# Nanobody edits against a YlbF family regulator

The target is a YlbF family regulator from a Tissierellia bacterium.

Target sequence: MSNPYDKARELARSIKESDAYQKFMEQKKLIDEDPETKTMLSDFQKRQYELQLKQMNEEELSEEDSKKLQELFQILSLNNKASDYLAAEYQFGLMMQEISKTLSDIIDE

Starting nanobody, numbered sequentially along the chain: QVQLQESGGGLVQAGGSLRLSCAASGNTSLALIMGWYRQAPGKEREFVAAISNNGTTLYADSVKGRFTISRDNAKNTVYLQMNSLKPEDTAVYYCASITIQYWGQGTQVTVSS

Structure prediction before any mutation:
Amino acid sequence: MSNPYDKARELARSIKESDAYQKFMEQKKLIDEDPETKTMLSDFQKRQYELQLKQMNEEELSEEDSKKLQELFQILSLNNKASDYLAAEYQFGLMMQEISKTLSDIIDE
Amino acid sequence: QVQLQESGGGLVQAGGSLRLSCAASGNTSLALIMGWYRQAPGKEREFVAAISNNGTTLYADSVKGRFTISRDNAKNTVYLQMNSLKPEDTAVYYCASITIQYWGQGTQVTVSS
Repeated sequence: MSNPYDKARELARSIKESDAYQKFMEQKKLIDEDPETKTMLSDFQKRQYELQLKQMNEEELSEEDSKKLQELFQILSLNNKASDYLAAEYQFGLMMQEISKTLSDIIDE
Repeated sequence: QVQLQESGGGLVQAGGSLRLSCAASGNTSLALIMGWYRQAPGKEREFVAAISNNGTTLYADSVKGRFTISRDNAKNTVYLQMNSLKPEDTAVYYCASITIQYWGQGTQVTVSS
């Protein structure tokens, strides 16, 4: 007989076994060994998150913030390590978003 | 809210080409980084390509050299040009706003041998 807590642990194991998770963790390890690239990726990710919060709060996005995000994306896209990391992150993020939506949909009936 | 409408899917022979379109409407600030994902039968959805407002692109290894993502900011439309199509490219292709994690309903692409 399974309960939600046992199923949550099974889900976590399935995520860790997925190709998306393993590829992302491999790329994260490579980035951790490159502090300069890691710093730029962290700045980019922070700015993406801030933009998502502004959208949720119906705040306007400044042209300056939009330009900085796009400039960082351009610089990162020219760096092979950063490009590989971003592609892996987008793939893994998609999985986590679908899982998170499945769980949150229980509340939003 | 943002709405994403894909079009351009269909049936095509191996080696052929197909062009997908994704029109975005609503809050255009949501179109900073747009992309495509695909899901083949029985497989997980996978990342295909991304493009920013200034035209910078990012591709999955499996499509590099064969697919080209582009955009027309005046129309808020993103395109995926798919060349040298293979049967393994058969999938439902989803347009997405990567910035806010939204995606459309998908368009079917079927590549026959």

All structures and binding effects here, however plausible, are computed predictions and not measurements.

## S52G

What happens when S52, in the nanobody's CDR2, loses its side chain? The edit is predicted to improve binding. The serine rests against target F73, whereas glycine only grazes F73 and Q70, and nanobody I33 gains contact with target L69. Removing bulk may let the surfaces settle together. This mutant becomes the template, the best design so far, on which further edits are made and judged.

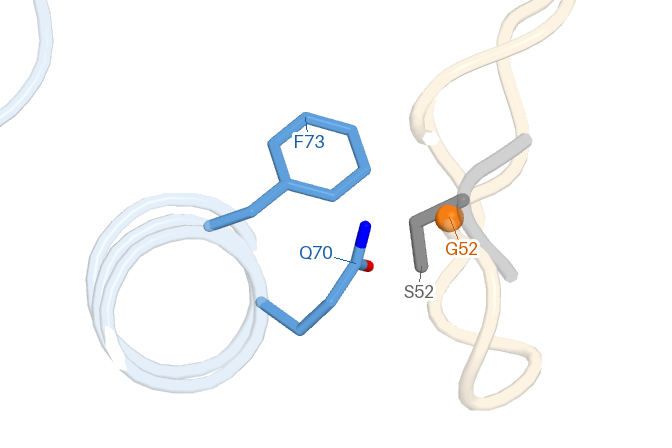
S52G beside target Q70 and F73, with the old side chain gray, the new one orange and target residues blue. The close-ups each come from a single predicted structure, whose polar contacts are dashed; a bond that most other predictions lack is treated as absent in the text.

## S29M

Is there room for methionine at position 29 of CDR1? S29M is expected to hurt badly. The serine only brushes target L61, and the mutant has no reliable docking arrangement. So faint a contact does not explain the loss, though the loop may need a small residue here.

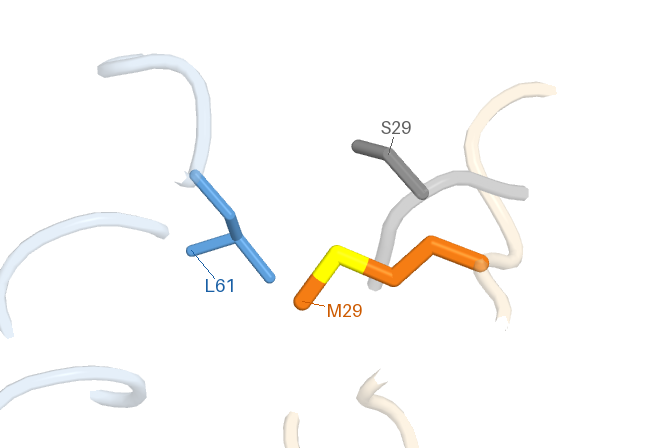
S29M laid onto the earlier pose, near target L61.

## L30F/L32I

How does CDR1 take an aromatic ring at 30 and a branched isomer at 32? This mutant is a poorer predicted binder. F30 adds target L51 and K54 to the leucine's Q55 and L61. I32 still touches target Q70 but loses the backbone hydrogen bond to it, while another such bond passes from nanobody N53 to N54. Wider contact is apparently not enough, but neither edit can be blamed alone.

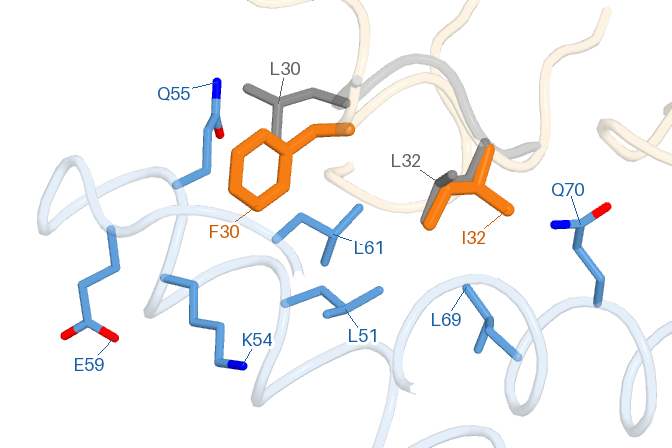
L30F/L32I with target L51, K54, Q55, E59, L61, L69 and Q70.

## L58M

Can methionine stand in for leucine at 58, by CDR2? The swap is predicted to impair binding. M58 keeps target F73, S83 and L86 but trades Y90 for S77, and nanobody Q101 loses touch with target Q97. A flexible, unbranched chain may fit this largely hydrophobic patch less snugly.

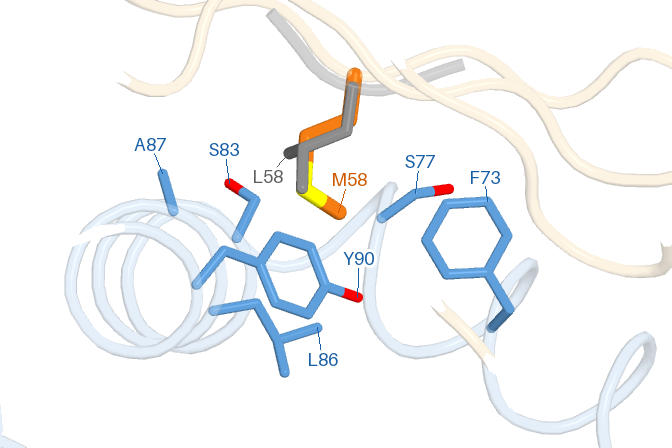
L58M among target F73, S77, S83, L86, A87 and Y90.

## G52P

What if the new CDR2 glycine becomes proline? G52P is expected to hurt severely. Glycine lies lightly against target Q70 and F73, but with proline no dependable complex emerges. Its ring adds bulk and restricts the backbone, either of which could spoil a close approach.

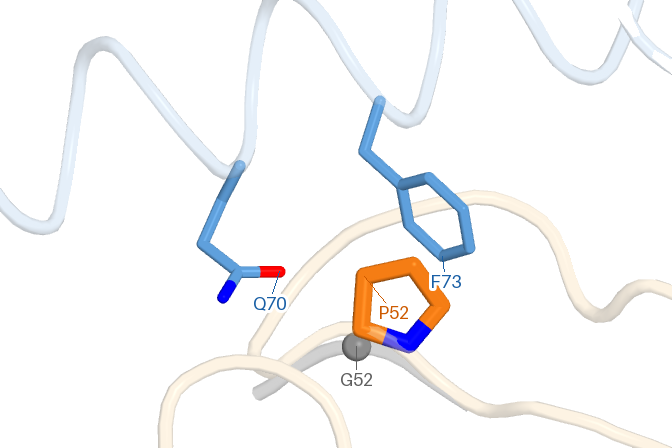
G52P laid onto the earlier pose, beside target Q70 and F73.

## L30S

Does CDR1 need a hydrophobic side chain at 30? Predicted binding is essentially unchanged with serine. The leucine's contacts with target Q55 and L61 vanish, and S30 finds no lasting partner, which suggests that those contacts contribute little. The template keeps L30.

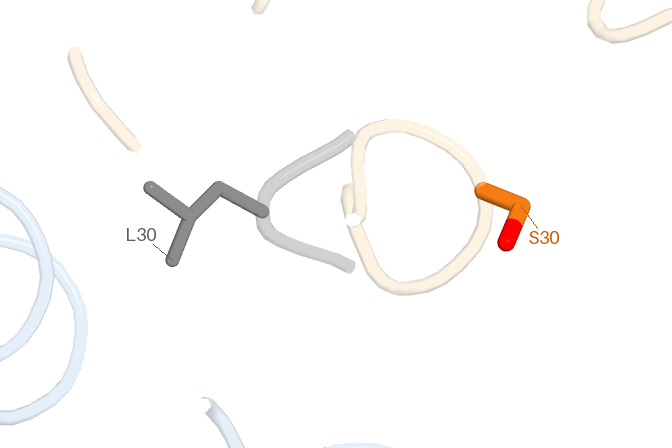
L30S, with the old binder laid onto the new pose and no target residue close enough to draw.

## S29L

Would leucine suit position 29 of CDR1? It makes a far poorer predicted binder. Pairing it with target L61, which the serine skims, sounds chemically sensible, yet no credible pose results. As with methionine, a larger side chain may disturb the loop.

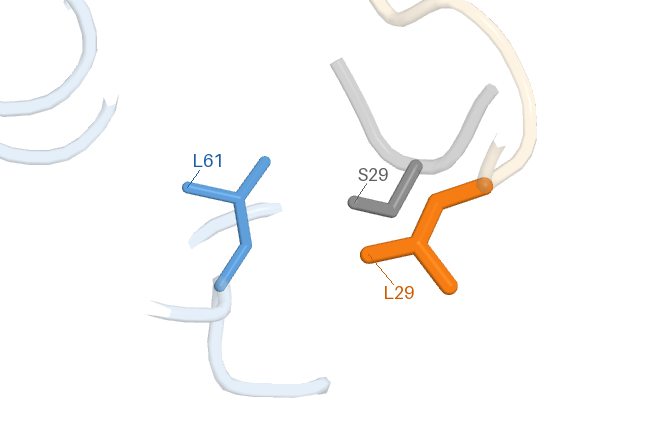
S29L laid onto the earlier pose, near target L61.

## T56S

What does removing a methyl group from T56 in CDR2 do? T56S is expected to help. Serine retains both target partners, F73 and Q74. Nanobody N54 now leans on Q74 and T99 reaches target L69, although nanobody Y37 loses its hydrogen bond to the backbone of target Y90. The slimmer residue may let CDR2 sit more comfortably on the helix. S56 joins G52 in the template.

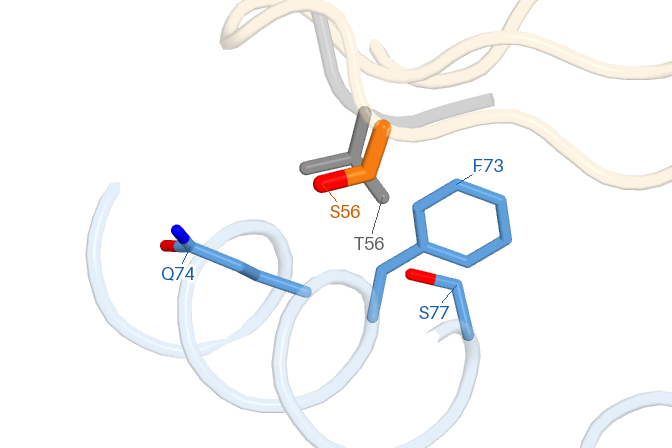
T56S against target F73, Q74 and S77.

## Q101D

Can CDR3 carry a negative charge at 101? Q101D is predicted to impair binding sharply. The glutamine lies against target Q97, while the aspartate mutant cannot be placed with confidence. Aspartate is shorter and lacks a side-chain hydrogen-bond donor, so it may be a poor partner for that amide.

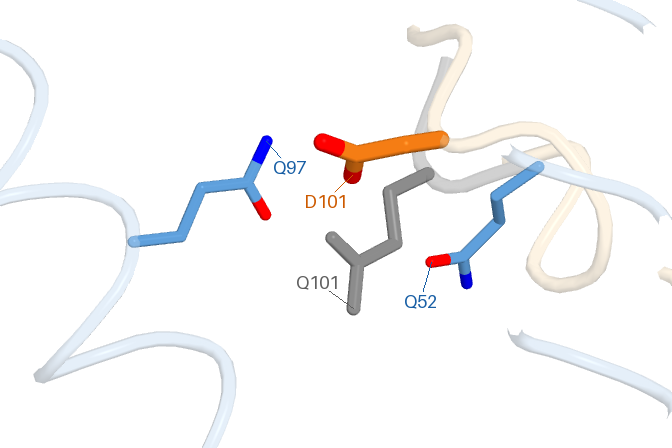
Q101D laid onto the earlier pose, with target Q52 and Q97.

## L58V/I100F

What comes of shrinking residue 58 while putting a ring at 100 in CDR3? The pair gives a better predicted binder. I100 meets only target Q55, whereas F100 spreads over L51, Q52, Q55 and L61. V58 keeps target F73 and L86 and exchanges S83 and Y90 for S77 and A87, with nanobody A50 taking up Y90.

Nanobody T99 gives up target L51 and L69, and L30 gives up L61. The ring plausibly covers the leucine-rich patch better, but the edits share the credit, and both enter the template.

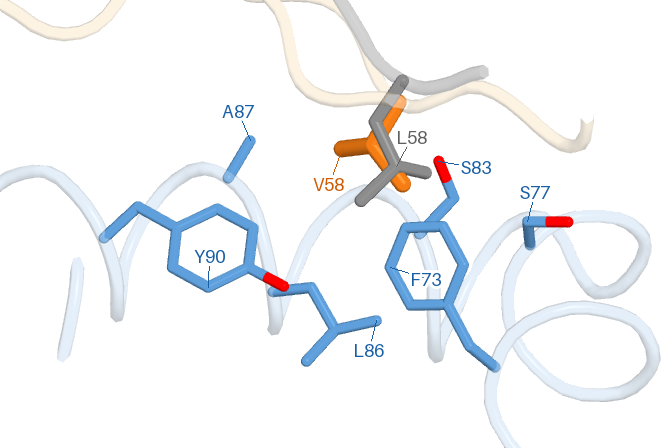
L58V among target F73, S77, S83, L86, A87 and Y90.

## S29R/Y102H

How do arginine in CDR1 and histidine in CDR3 fare together? They are expected to hurt greatly. The pose shifts, and neither new residue holds on to the target. The hydrogen bonds from nanobody Y102 to target Q55 and from nanobody Q101 to target Q97 both disappear. Enlarging residue 29 has been costly by itself, so the histidine's share is uncertain.

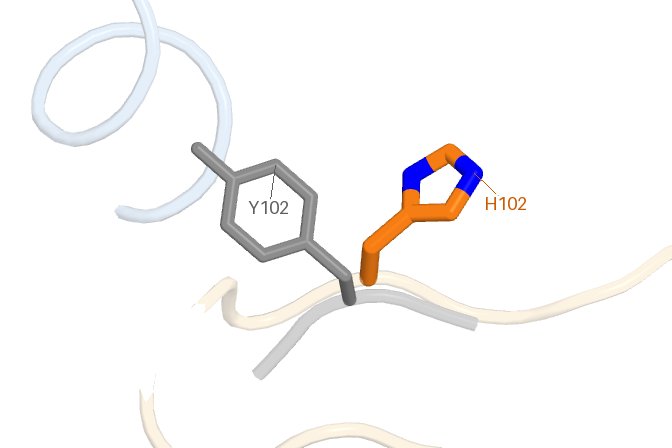
Y102H, with the old binder laid onto the new pose and no target residue close enough to draw.

## I33V/T57E

What about a shorter side chain at 33 in CDR1, with an acid at 57 in CDR2? This is a much poorer predicted binder, with no trustworthy pose. I33 nestles among target F44, L69 and F73, while T57 merely skirts target S77 and S83. Valine may underfill the hydrophobic cluster, or glutamate may be unwelcome at its edge. The pair cannot tell us which.

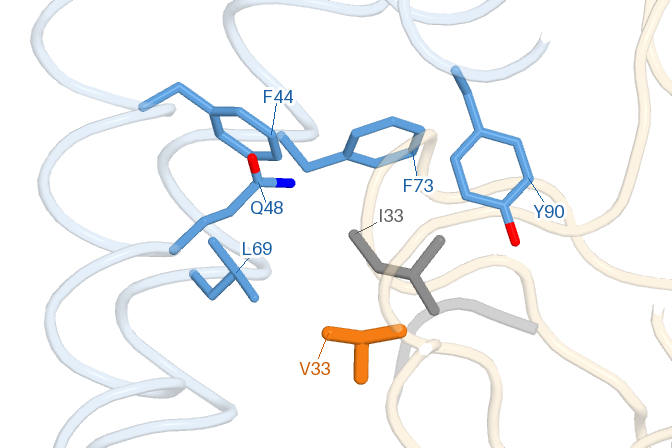
I33V with target F44, Q48, L69, F73 and Y90.

## S56T/F100I

What if positions 56 and 100 revert while V58 stays? The reversal is predicted to impair binding heavily. T56 still meets target F73 and Q74, but I100 retreats to Q55 alone. Nanobody N54 no longer leans on target Q74, and V58 loses target L86 and A87. A salt bridge from nanobody R45 to target E98 does not compensate. S56 and F100 appear valuable together, and V58 cannot sustain the gains without them.

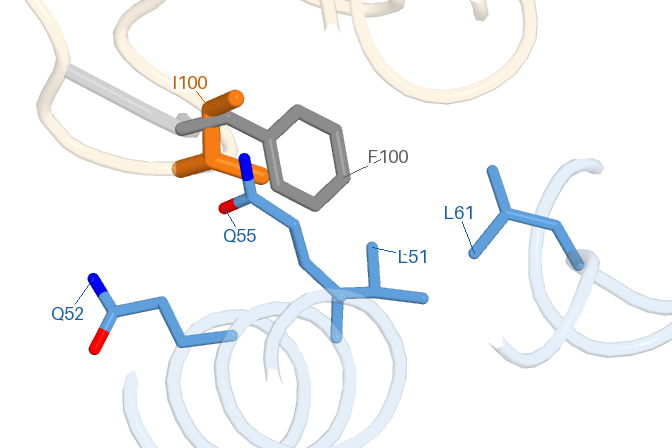
F100I with target L51, Q52, Q55 and L61.

## N53S/Y102N

Will smaller polar residues serve at 53 in CDR2 and 102 in CDR3? The combination is expected to hurt a great deal. In the template, N53 rests on target Q70 and Y102 hydrogen-bonds to target Q55, but the mutant has no convincing placement. Either replacement might fall short of its partner.

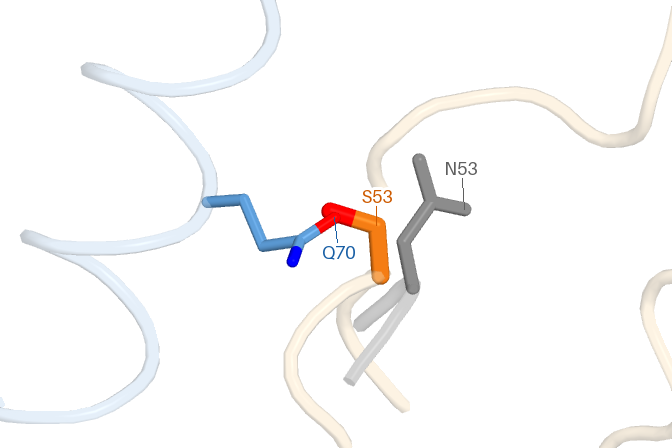
N53S laid onto the earlier pose, beside target Q70.

## Y102E

What does glutamate do at 102 in CDR3? Y102E alone makes a far poorer predicted binder. The tyrosine hydrogen-bonds to target Q55, and although glutamate could in principle accept such a bond, no reliable complex forms. Together with the histidine and asparagine mutants, this suggests that tyrosine's reach or large ring matters.

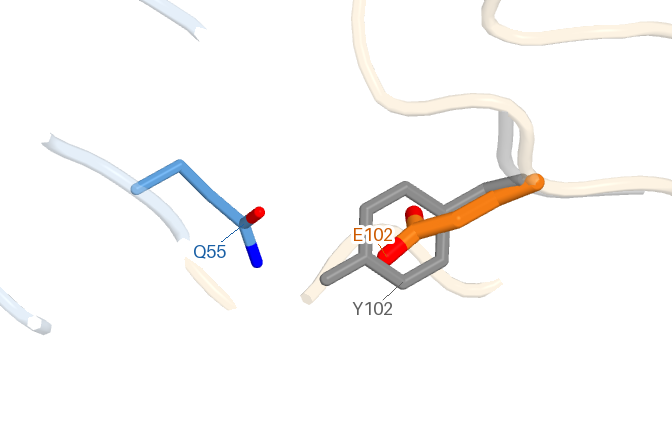
Y102E laid onto the earlier pose, near target Q55.

## L30P

Can CDR1 accommodate proline at 30? L30P is predicted to impair binding drastically. The leucine touches target Q55, while the proline mutant finds no well-defined pose. Since serine was tolerated here in an earlier template, backbone restriction is a likelier cause than the lost contact.

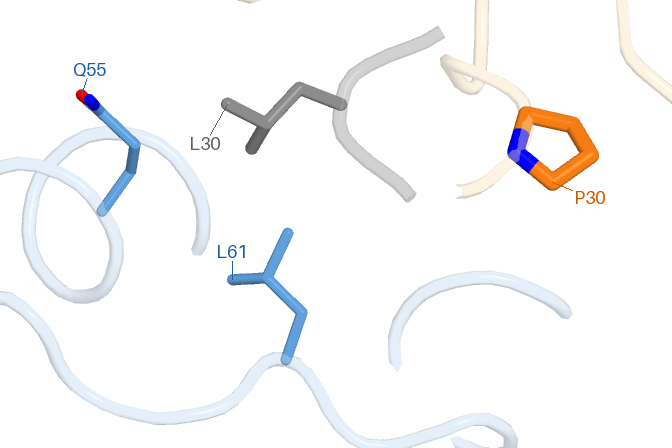
L30P laid onto the earlier pose, with target Q55 and L61.

## The final design

The best design overall carries S52G/T56S/L58V/I100F. It has a confidently modelled interface and is a far better predicted binder than the starting nanobody.

Final sequence: QVQLQESGGGLVQAGGSLRLSCAASGNTSLALIMGWYRQAPGKEREFVAAIGNNGSTVYADSVKGRFTISRDNAKNTVYLQMNSLKPEDTAVYYCASITFQYWGQGTQVTVSS

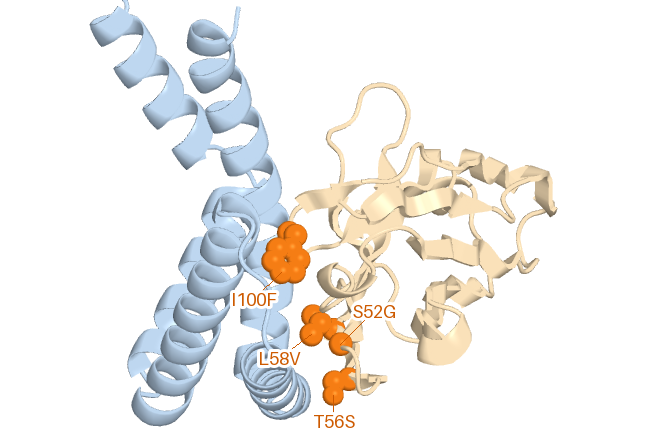
The final complex, with the target pale blue, the nanobody pale orange and side chains that differ from the start as orange spheres.

## What this target wants

The predictions favor small binder residues, G52 and S56, facing the target helix that bears Q70, F73 and Q74. They favor hydrophobic side chains nearby, with I33 against target F44, L69 and F73, and V58 against F73, L86 and A87. In CDR3 they favor aromatic F100 over target L51, Q52, Q55 and L61, though I33, V58 and F100 were only tested in paired edits.

The favored polar partners are binder Q101 and Y102, which hydrogen-bond to target Q97 and Q55. Framework residues Y37, R45, F47 and W103 cover target A87, Y90, Q91 and L94, but remain untested.

The predictions argue against bulk at binder position 29, proline at 30 or 52, methionine at 58, and the acids tried at 101 and 102. Position 30 can lose its contacts at little predicted cost, so touching the target does not by itself make a residue important.